Client: My target is a DUF4142 domain-containing protein from Microvirga: MHLRRLLIMALVLGATVPGLTQNVRAQGQGGSGEAGQTRQIAPEEFLRLAYSSATLQGQAAQLAAGRETRPEVKSYAATAAEFRLGHLQRIEAFAKERNLPLPSVKEFEHQVIIENLEPLDYLALSRRYAEIQLQALGQEIGIYQAASRSSSAEIKGFAEQVLPELQRQQEGAQKMYEAVKP

My starting design is a 92-residue minibinder: SVLETVREYRERFRSSGDPAAVYFELLEYLYELVARYRENPAAAGPESLEQVRRALELAAWVVYKGRFENGPDGLDLDEVEEVFDEIEEILR

A model of the two together, with the target as the first chain:
């Protein structure tokens, strides 16, 4: 209980001081589409979001592969679990080589998702995992696309290497979803 | 009912000078409610645990998306309104 409240309060505090980061929701002034002039994502921010997403994905894939699930889900999840193990190691190596910090905890939103997935079984678990994959990969790919357009050569190069791998994961996730959707 | 409570949060969100803070209060409410239902299913109201769990998940995703699109403290208020529509539909 207290840990969950502390995590939520940390998010509230971060959200209630928008002026400190100058990350202004009033993008109507200079807010344009994401095509070619999106905000610059800082290397530490990229790594925090990317590491949290990869951690969620690894945990979800291990859960779906290790439990009774539809064959299409179990097959995809087994491959995804192997990919995410390597993916996390690459993020860790990238951060270490550049002396950049990685968070010790997932984003609260990702913790919610894994906690909601964990108590499900067989058909519900299979369908929910597939839905989560499509949504989570869509957002993850968006993060890597933003990083691939960054003025930071370091995160740009890393993102350009990883992005096509995520797109292949998304293609597989779409097929899995079609196989188990109602 | 959970639906009525969500609607109250939505009205507060629309009228607040700090809509992000109101939205995180909603997240806390839903998160604690899911935990409560798991520990004591007899505490459930007219909405099921699955409905509340889906609502929480939708509410949480837009926070992560807002950080990506708008920076560490950003919520996309228009997307939050769309998420409120989806949450209310789930809870009906």
């Amino acid at each position: 209980m207290h840990l969950r409240r502390l995590l939520i309060m940390a998010l509230v505090l971060g959200a209630t001081v928008p002026g400190l980061t100058q990350n202004v929701r009033a993008q109507g002034q200079g807010g344009s589409g994401e095509a070619g002039q999106t905000r610059q994502i800082a290397p530490e921010e990229f790594l925090r979001l990317a590491y949290s997403s990869a951690t969620l994905q690894g945990q979800a894939a291990q859960l779906a592969a290790g439990r009774e699930t539809r064959p299409e889900v179990k097959s995809y999840a087994a491959t995804a679990a192997e990919f995410r193990l390597g993916h996390l190691q690459r993020i860790e190596a990238f951060a270490k080589e550049r002396n950049l910090p990685l968070p010790s905890v997932k984003e609260f939103e990702h913790q919610v998702i894994i906690e909601n997935l964990e108590p499900l079984d067989y058909l519900a678990l299979s369908r929910r995992y597939a839905e989560i994959q499509l949504q989570a990969l869509g957002q993850e790919i968006g993060i890597y696309q933003a990083a691939s357009r960054s003025s930071s050569a370091e995160i740009k190069g890393f993102a350009e290497q990883v992005l096509p791998e995520l797109q292949r994961q998304q293609e597989g996730a779409q097929k899995m979803y079609e196989a188990v959707k109602p | 009912s959970v639906l009525e409570t969500v609607r109250e949060y939505r009205e507060r969100f629309r009228s607040s000078g700090d809509p992000a803070a109101v939205y995180f209060e909603l997240l806390e409410y839903l998160y604690e409610l899911v935990a409560r239902y798991r520990e004591n299913p007899a505490a459930a109201g007219p909405e099921s645990l699955e409905q509340v769990r889906r609502a929480l998940e939708l509410a949480a995703w837009v926070v992560y998306k807002g950080r990506f699109e708008n920076g560490p403290d950003g919520l996309d208020l228009d997307e939050v309104e769309e998420v409120f529509d989806e949450i209310e539909e789930i809870l009906r």

Where do they meet?

Consultant: The binder's third helix lies against a mostly helical surface that includes target Glu109, Val112, Ile113, Asn116, Arg128, Gln139 and Ile143. Its second helix reaches target Glu115 and the target's N-terminal stretch. All structures and binding effects here are a model's predictions, not measurements.

Client: Consider Arg38→Gln in helix 2, with Leu56→Ile and Glu57→Asp in helix 3. Arg38 hydrogen-bonds to the backbone of target Glu115, Leu56 touches target Val112, and Glu57 meets target Ile113 and Arg128. Does this raise, lower or preserve binding?

Consultant: It is predicted to preserve it, so the start remains the working design. Gln38 loses its contact and Ile56 keeps its own. Asp57 retains the salt bridge to target Arg128 and adds a hydrogen bond to target Asn116, so gains and losses may cancel.

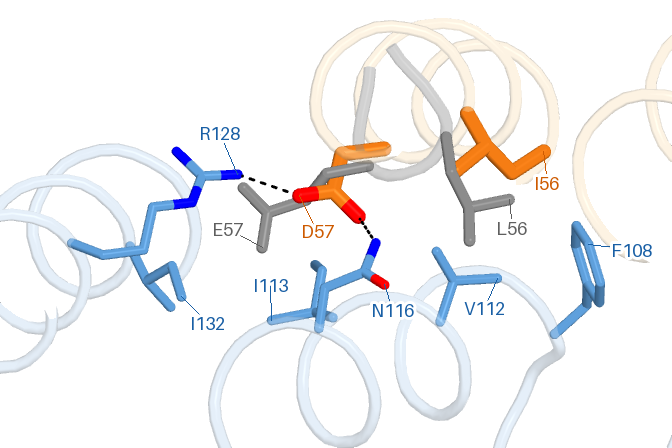
Glu57→Asp and Leu56→Ile near target Val112, Asn116 and Arg128, with old side chains gray, new ones orange and target residues blue. Dashes in these pictures mark polar contacts in a single prediction; the text follows the consensus of the predictions, so the two can differ.

Client: In helix 3, binder Glu50 grazes target Leu120, Arg54 rests against target Arg128, and Glu69 grazes target Arg39. How does Glu50→His, Arg54→Asp and Glu69→Lys stack up against the working design?

Consultant: Behind it in predicted binding, with no reliable placement on the target. Lys69 might repel target Arg39, outweighing any relief from separating the two arginines, but no mutation is isolated.

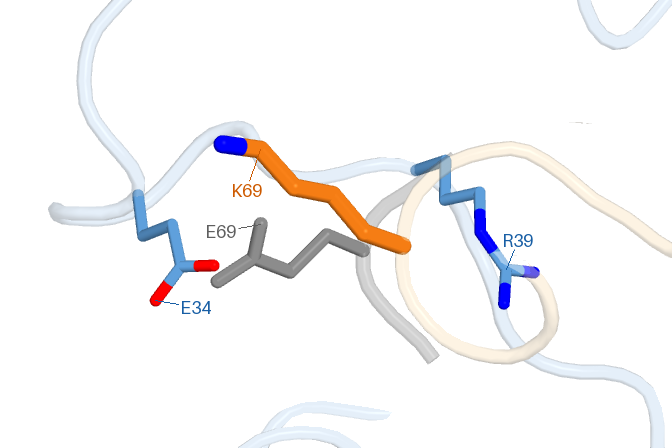
Glu69→Lys near target Glu34 and Arg39.

Client: Determine whether binding rises after Glu57→Asp with Tyr64→Phe. In helix 3, Tyr64 sits among target Leu49, His110, Gln139 and Ile143, hydrogen-bonding to that leucine's backbone.

Consultant: Yes, predicted binding rises, and this becomes the working design. Phe64 fills the same pocket without the hydrogen bond, while Asp57 bonds to target Asn116 and keeps target Ile113 and Arg128. The binder shifts, bringing its Arg53 against target Pro119. The ring appears sufficient for this pocket, though either mutation could supply the gain.

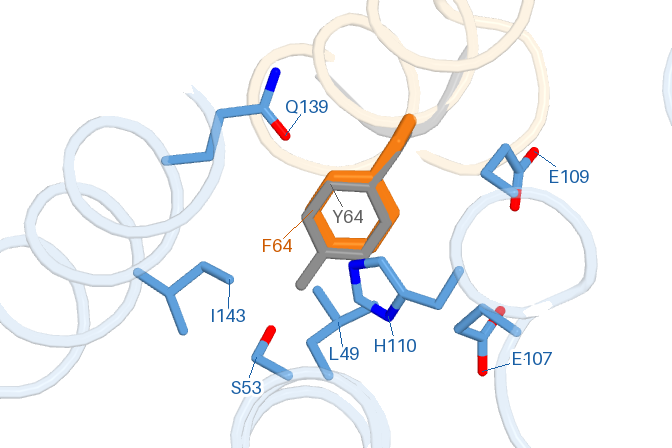
Tyr64→Phe among target Leu49, His110, Gln139 and Ile143.

Client: With Asp57→Leu and Phe64→Lys replacing those polar links and that pocket ring, does the variant still hold on as well?

Consultant: No, it is expected to hold on far less well, and no trustworthy complex emerges. Leucine cannot form the salt bridge, and lysine brings charge into a partly greasy pocket. Either could be responsible.

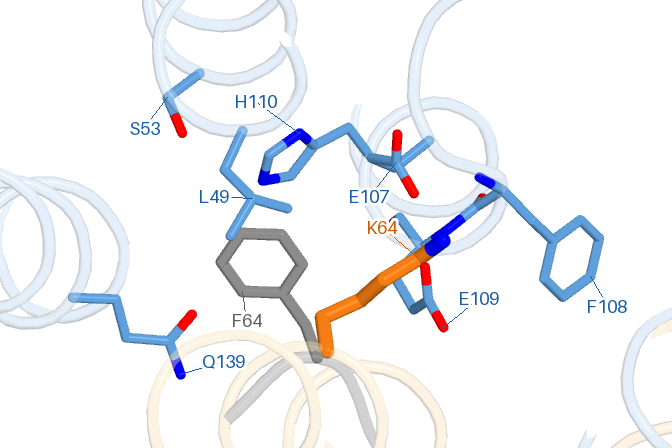
Phe64→Lys near target Leu49, Glu109 and His110.

Client: Binder Gly17, in a loop, and Val62, in helix 3, lack stable contacts, while Asn70, ending that helix, brushes target Arg39. True or false: Gly17→Asp, Val62→Met and Asn70→Phe together loosen binding.

Consultant: False; modelled binding is tighter, and all three carry forward. Phe70 lies against target Gln27 and Gly31, with a backbone hydrogen bond to the former. Asp17 skims target Thr21 and Arg25, and Met62 stays off the target. The ring's added packing is a plausible, unproven cause.

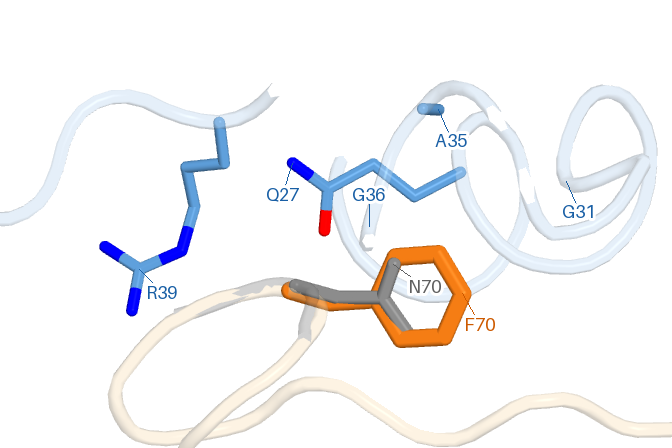
Asn70→Phe near target Gln27, Gly31 and Arg39.

Client: Are Glu28→Ala, Lys65→Tyr and Gly71→Asn likely to hurt the interaction? Glu28 in helix 2 touches target Ile8, Lys65 in helix 3 grazes target Gln139, and loop residue Gly71 grazes target Arg39.

Consultant: Yes, they are predicted to hurt it badly. Tyr65 gains packing against target Leu11 and Gln139, but Ala28 and Asn71 make no lasting contact. Binder Arg53, Asp57 and Trp61 each lose an interaction, suggesting that the central helix sits less well.

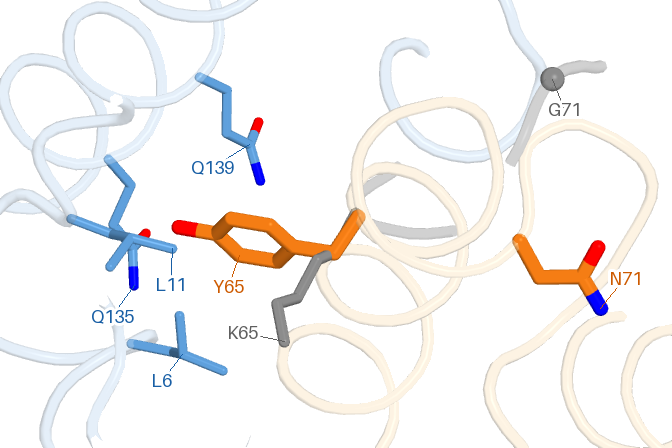
Lys65→Tyr and Gly71→Asn, with target Leu11 and Gln139.

Client: Consider Trp61→Asn, Phe64→Ser and Lys65→Glu in helix 3. Trp61 spans target Ile113, Gln135, Ala136 and Gln139, Phe64 fills its pocket, and Lys65 just reaches target Gln139. Is binding raised, lowered or preserved?

Consultant: Sharply lowered in the prediction, without a credible bound arrangement. Replacing two large rings with small polar groups probably strips away much of the buried surface.

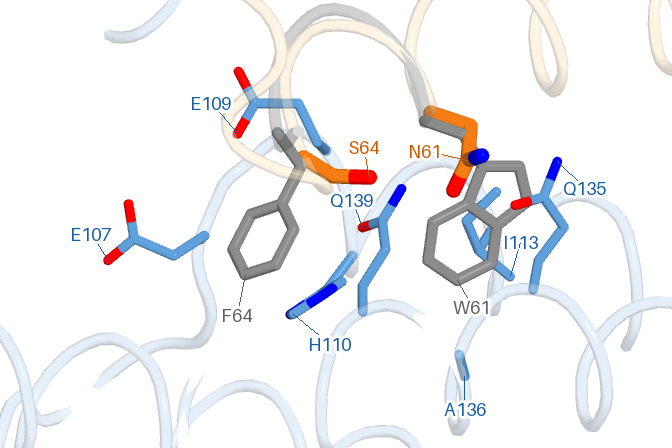
Phe64→Ser and Trp61→Asn near target His110, Ile113 and Gln139.

Client: How does Leu33→Glu, Asp57→Asn and Phe68→Met compare with the working design? Leu33 in helix 2 is off the interface, Asp57 pairs with target Arg128, and Phe68 in helix 3 covers target Gly142 and Ile143.

Consultant: Roughly level in computed binding, so it is not adopted. The binder sits differently, with Met68 covering the same patch. Asn57 loses the salt bridge but still hydrogen-bonds to target Asn116, suggesting that the charge is dispensable in this setting.

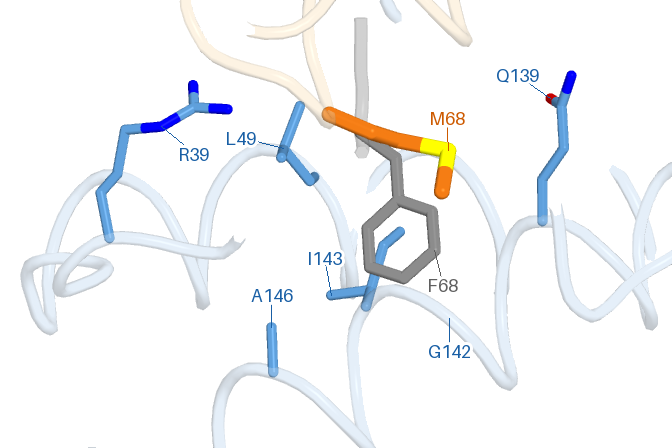
Phe68→Met near target Gln139, Gly142 and Ile143.

Client: Does binding rise after Ala35→Val and Asp57→Gly? Ala35 in helix 2 has no regular partner, whereas Asp57 engages target Ile113, Asn116 and Arg128.

Consultant: No, predicted binding falls steeply, and the binder's placement becomes uncertain. Glycine removes the side chain behind those contacts and tends to destabilize helices. That seems the likelier cause, though Val35 may contribute.

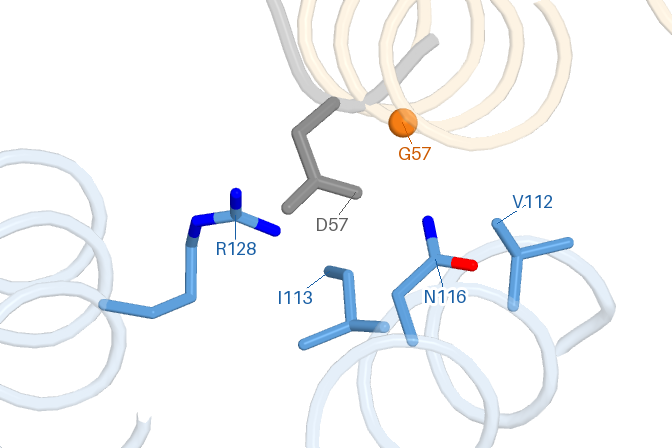
Asp57→Gly near target Ile113, Asn116 and Arg128.

Client: Binder Ala21 in helix 2 brushes target Thr16, and binder Asp76 sits in a loop off the target. After Ala21→His and Asp76→His, does the variant hold on as well?

Consultant: Yes, just as well by prediction, and the working design stays. His21 skims target Val12, Leu13 and Thr16, and His76 skims target Gly31. Such glancing contacts probably add little.

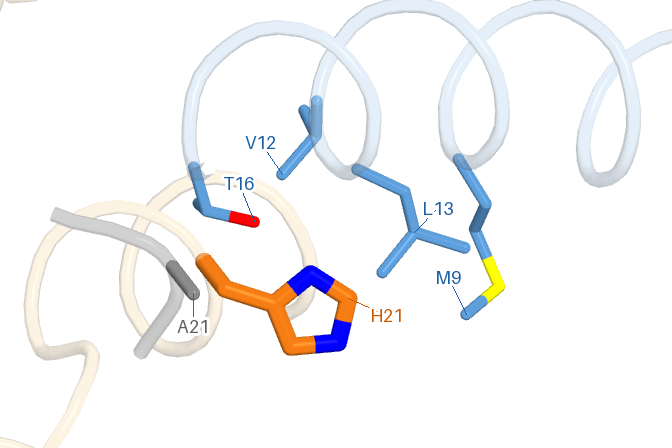
Ala21→His near target Val12, Leu13 and Thr16.

Client: True or false: Asp57→Glu, Phe64→Tyr and Phe70→Asn weaken binding. They restore the starting residues where the binder now meets target Asn116, Leu49 and Gln27, respectively.

Consultant: True, computed binding is much weaker. Glu57 keeps the aspartate's partners and Tyr64 regains its hydrogen bond, but Asn70 loses target Gln27 and Gly31, and binder Arg53 leaves target Pro119. Packing may matter more here than extra hydrogen bonds.

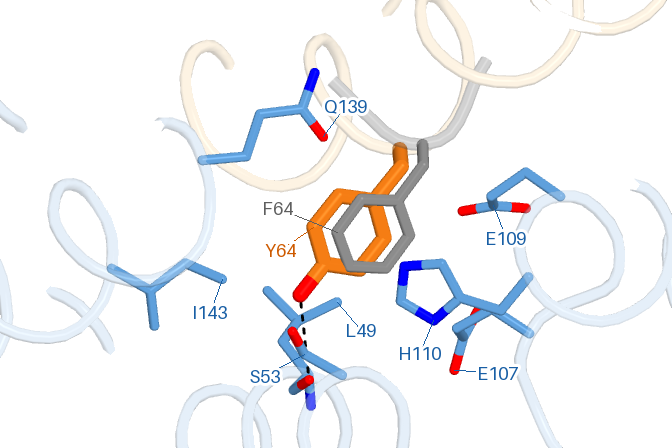
Phe64→Tyr among target Leu49, Glu109, His110 and Ile143.

Client: Would Phe68→Leu, Glu69→Asn and Phe70→His hurt? At this end of helix 3, Phe68 covers target Gly142 and Ile143, Glu69 touches target Gly36, and Phe70 meets target Gln27 and Gly31.

Consultant: No, the predicted interaction stays about the same, and nothing carries forward. Leu68 preserves the old contacts, while Asn69 and His70 only brush the target. Losing the Phe70 packing costs little here, which cautions against crediting it alone for earlier results.

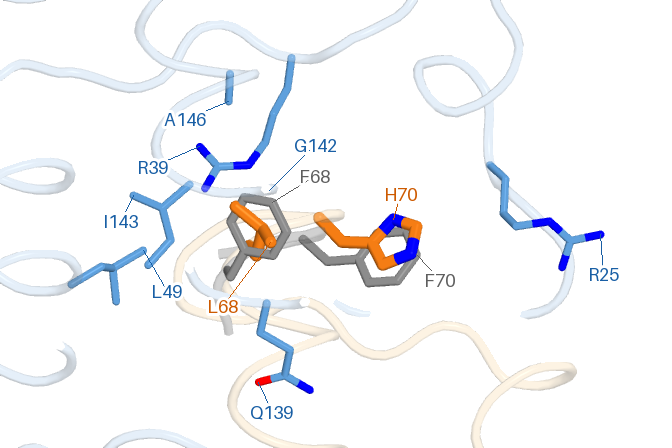
Phe68→Leu and Phe70→His, with target Arg25, Arg39, Gly142 and Ile143.

Client: Consider Glu32→Thr and Phe68→Val. Glu32 in helix 2 forms a salt bridge with target Arg5, and Phe68 covers that same patch. What happens to binding?

Consultant: It is preserved in the model, leaving the working design unchanged. Thr32 gives up the salt bridge. Val68 still touches target Ile143 and keeps a backbone hydrogen bond to target Arg39, so a smaller hydrophobic group seems adequate.

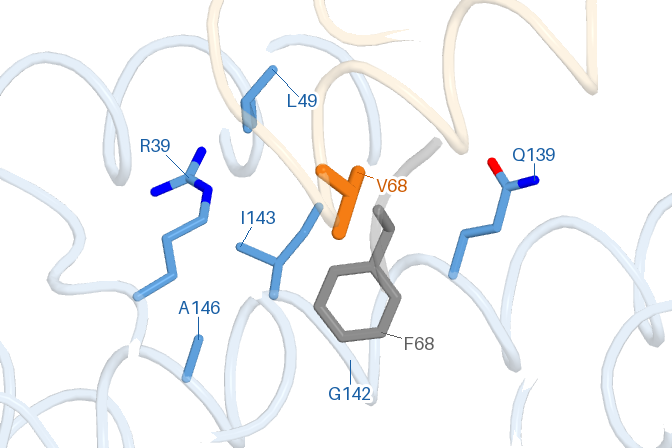
Phe68→Val near target Arg39, Gly142 and Ile143.

Client: How does Asp73→Glu, Glu82→Asp and Ile87→Met stack up? Loop residue Asp73 touches target Leu20 and hydrogen-bonds to the backbone of target Ala15. The other two lie in helix 4, off the interface.

Consultant: Ahead in predicted binding, making it the working design. None of the new residues contacts the target consistently. The binder shifts and its Arg54 settles against target Arg128, but the contacts don't explain the gain.

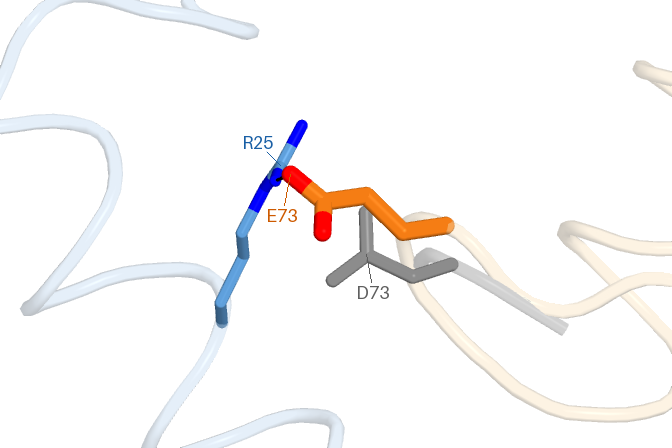
Asp73→Glu, with target Arg25.

Client: Determine whether binding rises after Tyr9→Phe, Leu56→Val and Pro72→Leu. Leu56 touches target Val112, while Tyr9 in helix 1 and Pro72 in a loop have no stable target partner.

Consultant: No, it is predicted to fall a long way. Val56 still touches target Val112, and the others remain off the target. The contacts offer no explanation, though losing proline might loosen the loop.

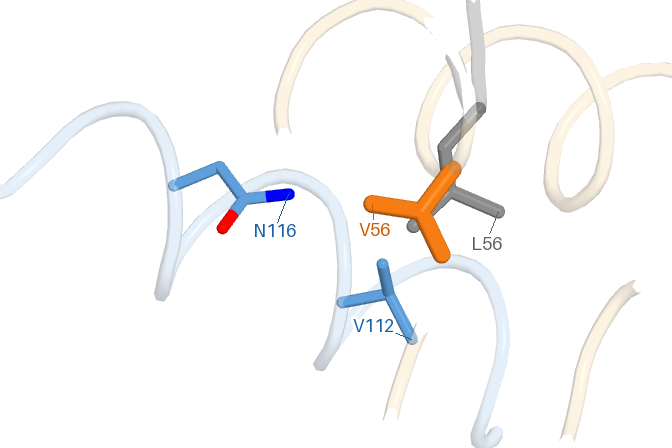
Leu56→Val near target Val112 and Asn116.

Client: Does the binder hold on as well with Tyr31→Asn, Arg53→His and Phe70→Tyr? Tyr31 in helix 2 lies against target Phe108 and Val112 and hydrogen-bonds to target Glu115. Arg53 in helix 3 meets target Asn116 and Pro119, and Phe70 now only grazes target Arg39.

Consultant: No, its modelled hold is far weaker. Asn31 retains only target Val112. His53 loses target Pro119 and the backbone hydrogen bond to target Asn116, while Tyr70 changes little. The losses at binder positions 31 and 53 probably outweigh some new packing elsewhere.

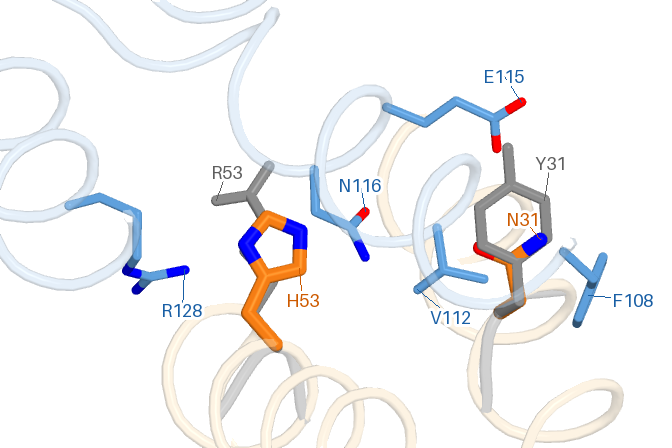
Tyr31→Asn and Arg53→His near target Phe108, Val112, Glu115 and Asn116.

Client: True or false: Ala21→Glu in helix 2 with Leu58→Ile in helix 3 binds less tightly. Neither old residue has a persistent target contact now.

Consultant: True, much less tightly by prediction. Glu21 stays clear and Ile58 skims target Leu13, while binder Glu50 and Arg54 both lose target Arg128. Isoleucine branches close to the backbone and might nudge helix 3 out of position.

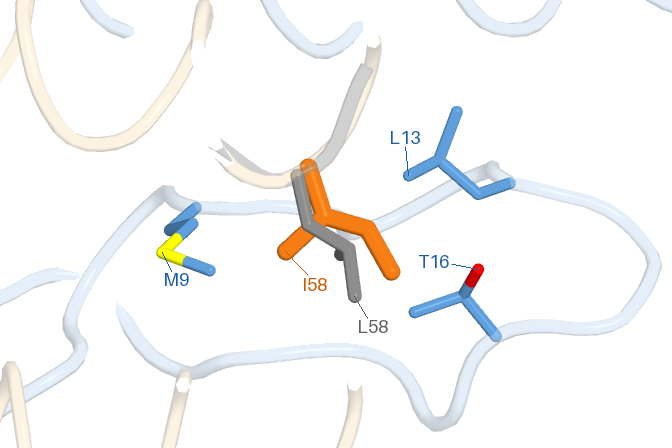
Leu58→Ile near target Met9, Leu13 and Thr16.

Client: Are Ala21→Glu, Tyr23→Phe and Leu56→Val likely to hurt? The first two sit in helix 2 without stable contacts, and Leu56 rests on target Val112.

Consultant: No, they are predicted to help, and all are kept. Val56 stays on target Val112, and Glu21 and Phe23 remain off the target. Binder Trp61 gains target Ile132 and binder Phe64 gains target Glu107, perhaps through better seating. Glu21 and Val56 each also appear in a much poorer variant, so their companions evidently matter.

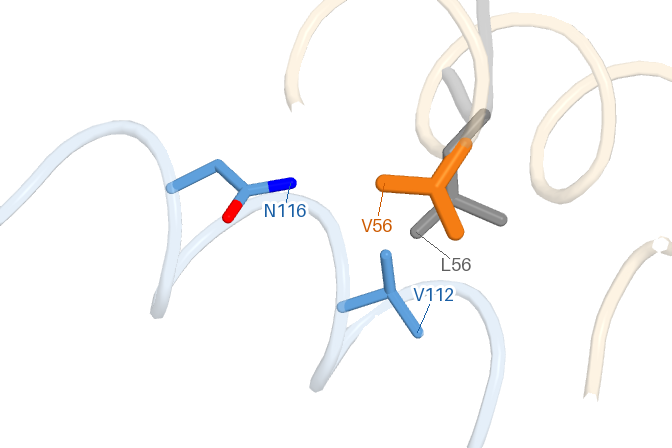
Leu56→Val beside target Val112 and Asn116.

Client: Which design comes out best overall?

Consultant: That one, with predicted binding far better than the start and a confidently modelled interface: SVLETVREYRERFRSSDDPAEVFFELLEYLYELVARYRENPAAAGPESLEQVRRAVDLAAWMVFKGRFEFGPEGLDLDEVEDVFDEMEEILR

It carries Gly17→Asp, Ala21→Glu, Tyr23→Phe, Leu56→Val, Glu57→Asp, Val62→Met, Tyr64→Phe, Asn70→Phe, Asp73→Glu, Glu82→Asp and Ile87→Met.

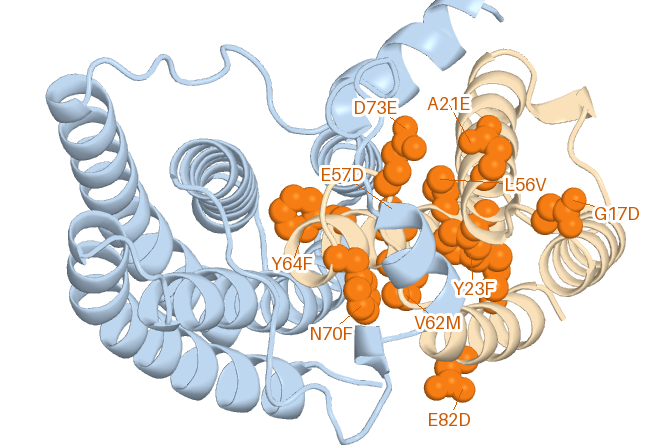
The whole final complex, with the target pale blue, the binder pale orange and side chains that differ from the start as orange spheres.

Client: What does this target want from a binder?

Consultant: The predictions favor a helix presenting two aromatic rings: Trp61 against target Ile113, Ile132 and Ala136, and Phe64 among target Leu49, His110 and Ile143. Binder position 57 suits a polar side chain such as aspartate, reaching target Asn116 and Arg128. Around this core, the favored design keeps Tyr31 on target Phe108 and Glu115, Arg53 on target Asn116 and Pro119, Glu50 paired with target Arg128, and Arg67 paired with target Glu107 and Glu109. Binder positions 56 and 68 accept several hydrophobic side chains.

The predictions disfavor small polar or charged replacements for the rings at binder positions 31, 61 and 64, and glycine or leucine at 57, although each is judged alongside other mutations. Changes away from the interface also deserve care, since they accompany both gains and large losses in predicted binding.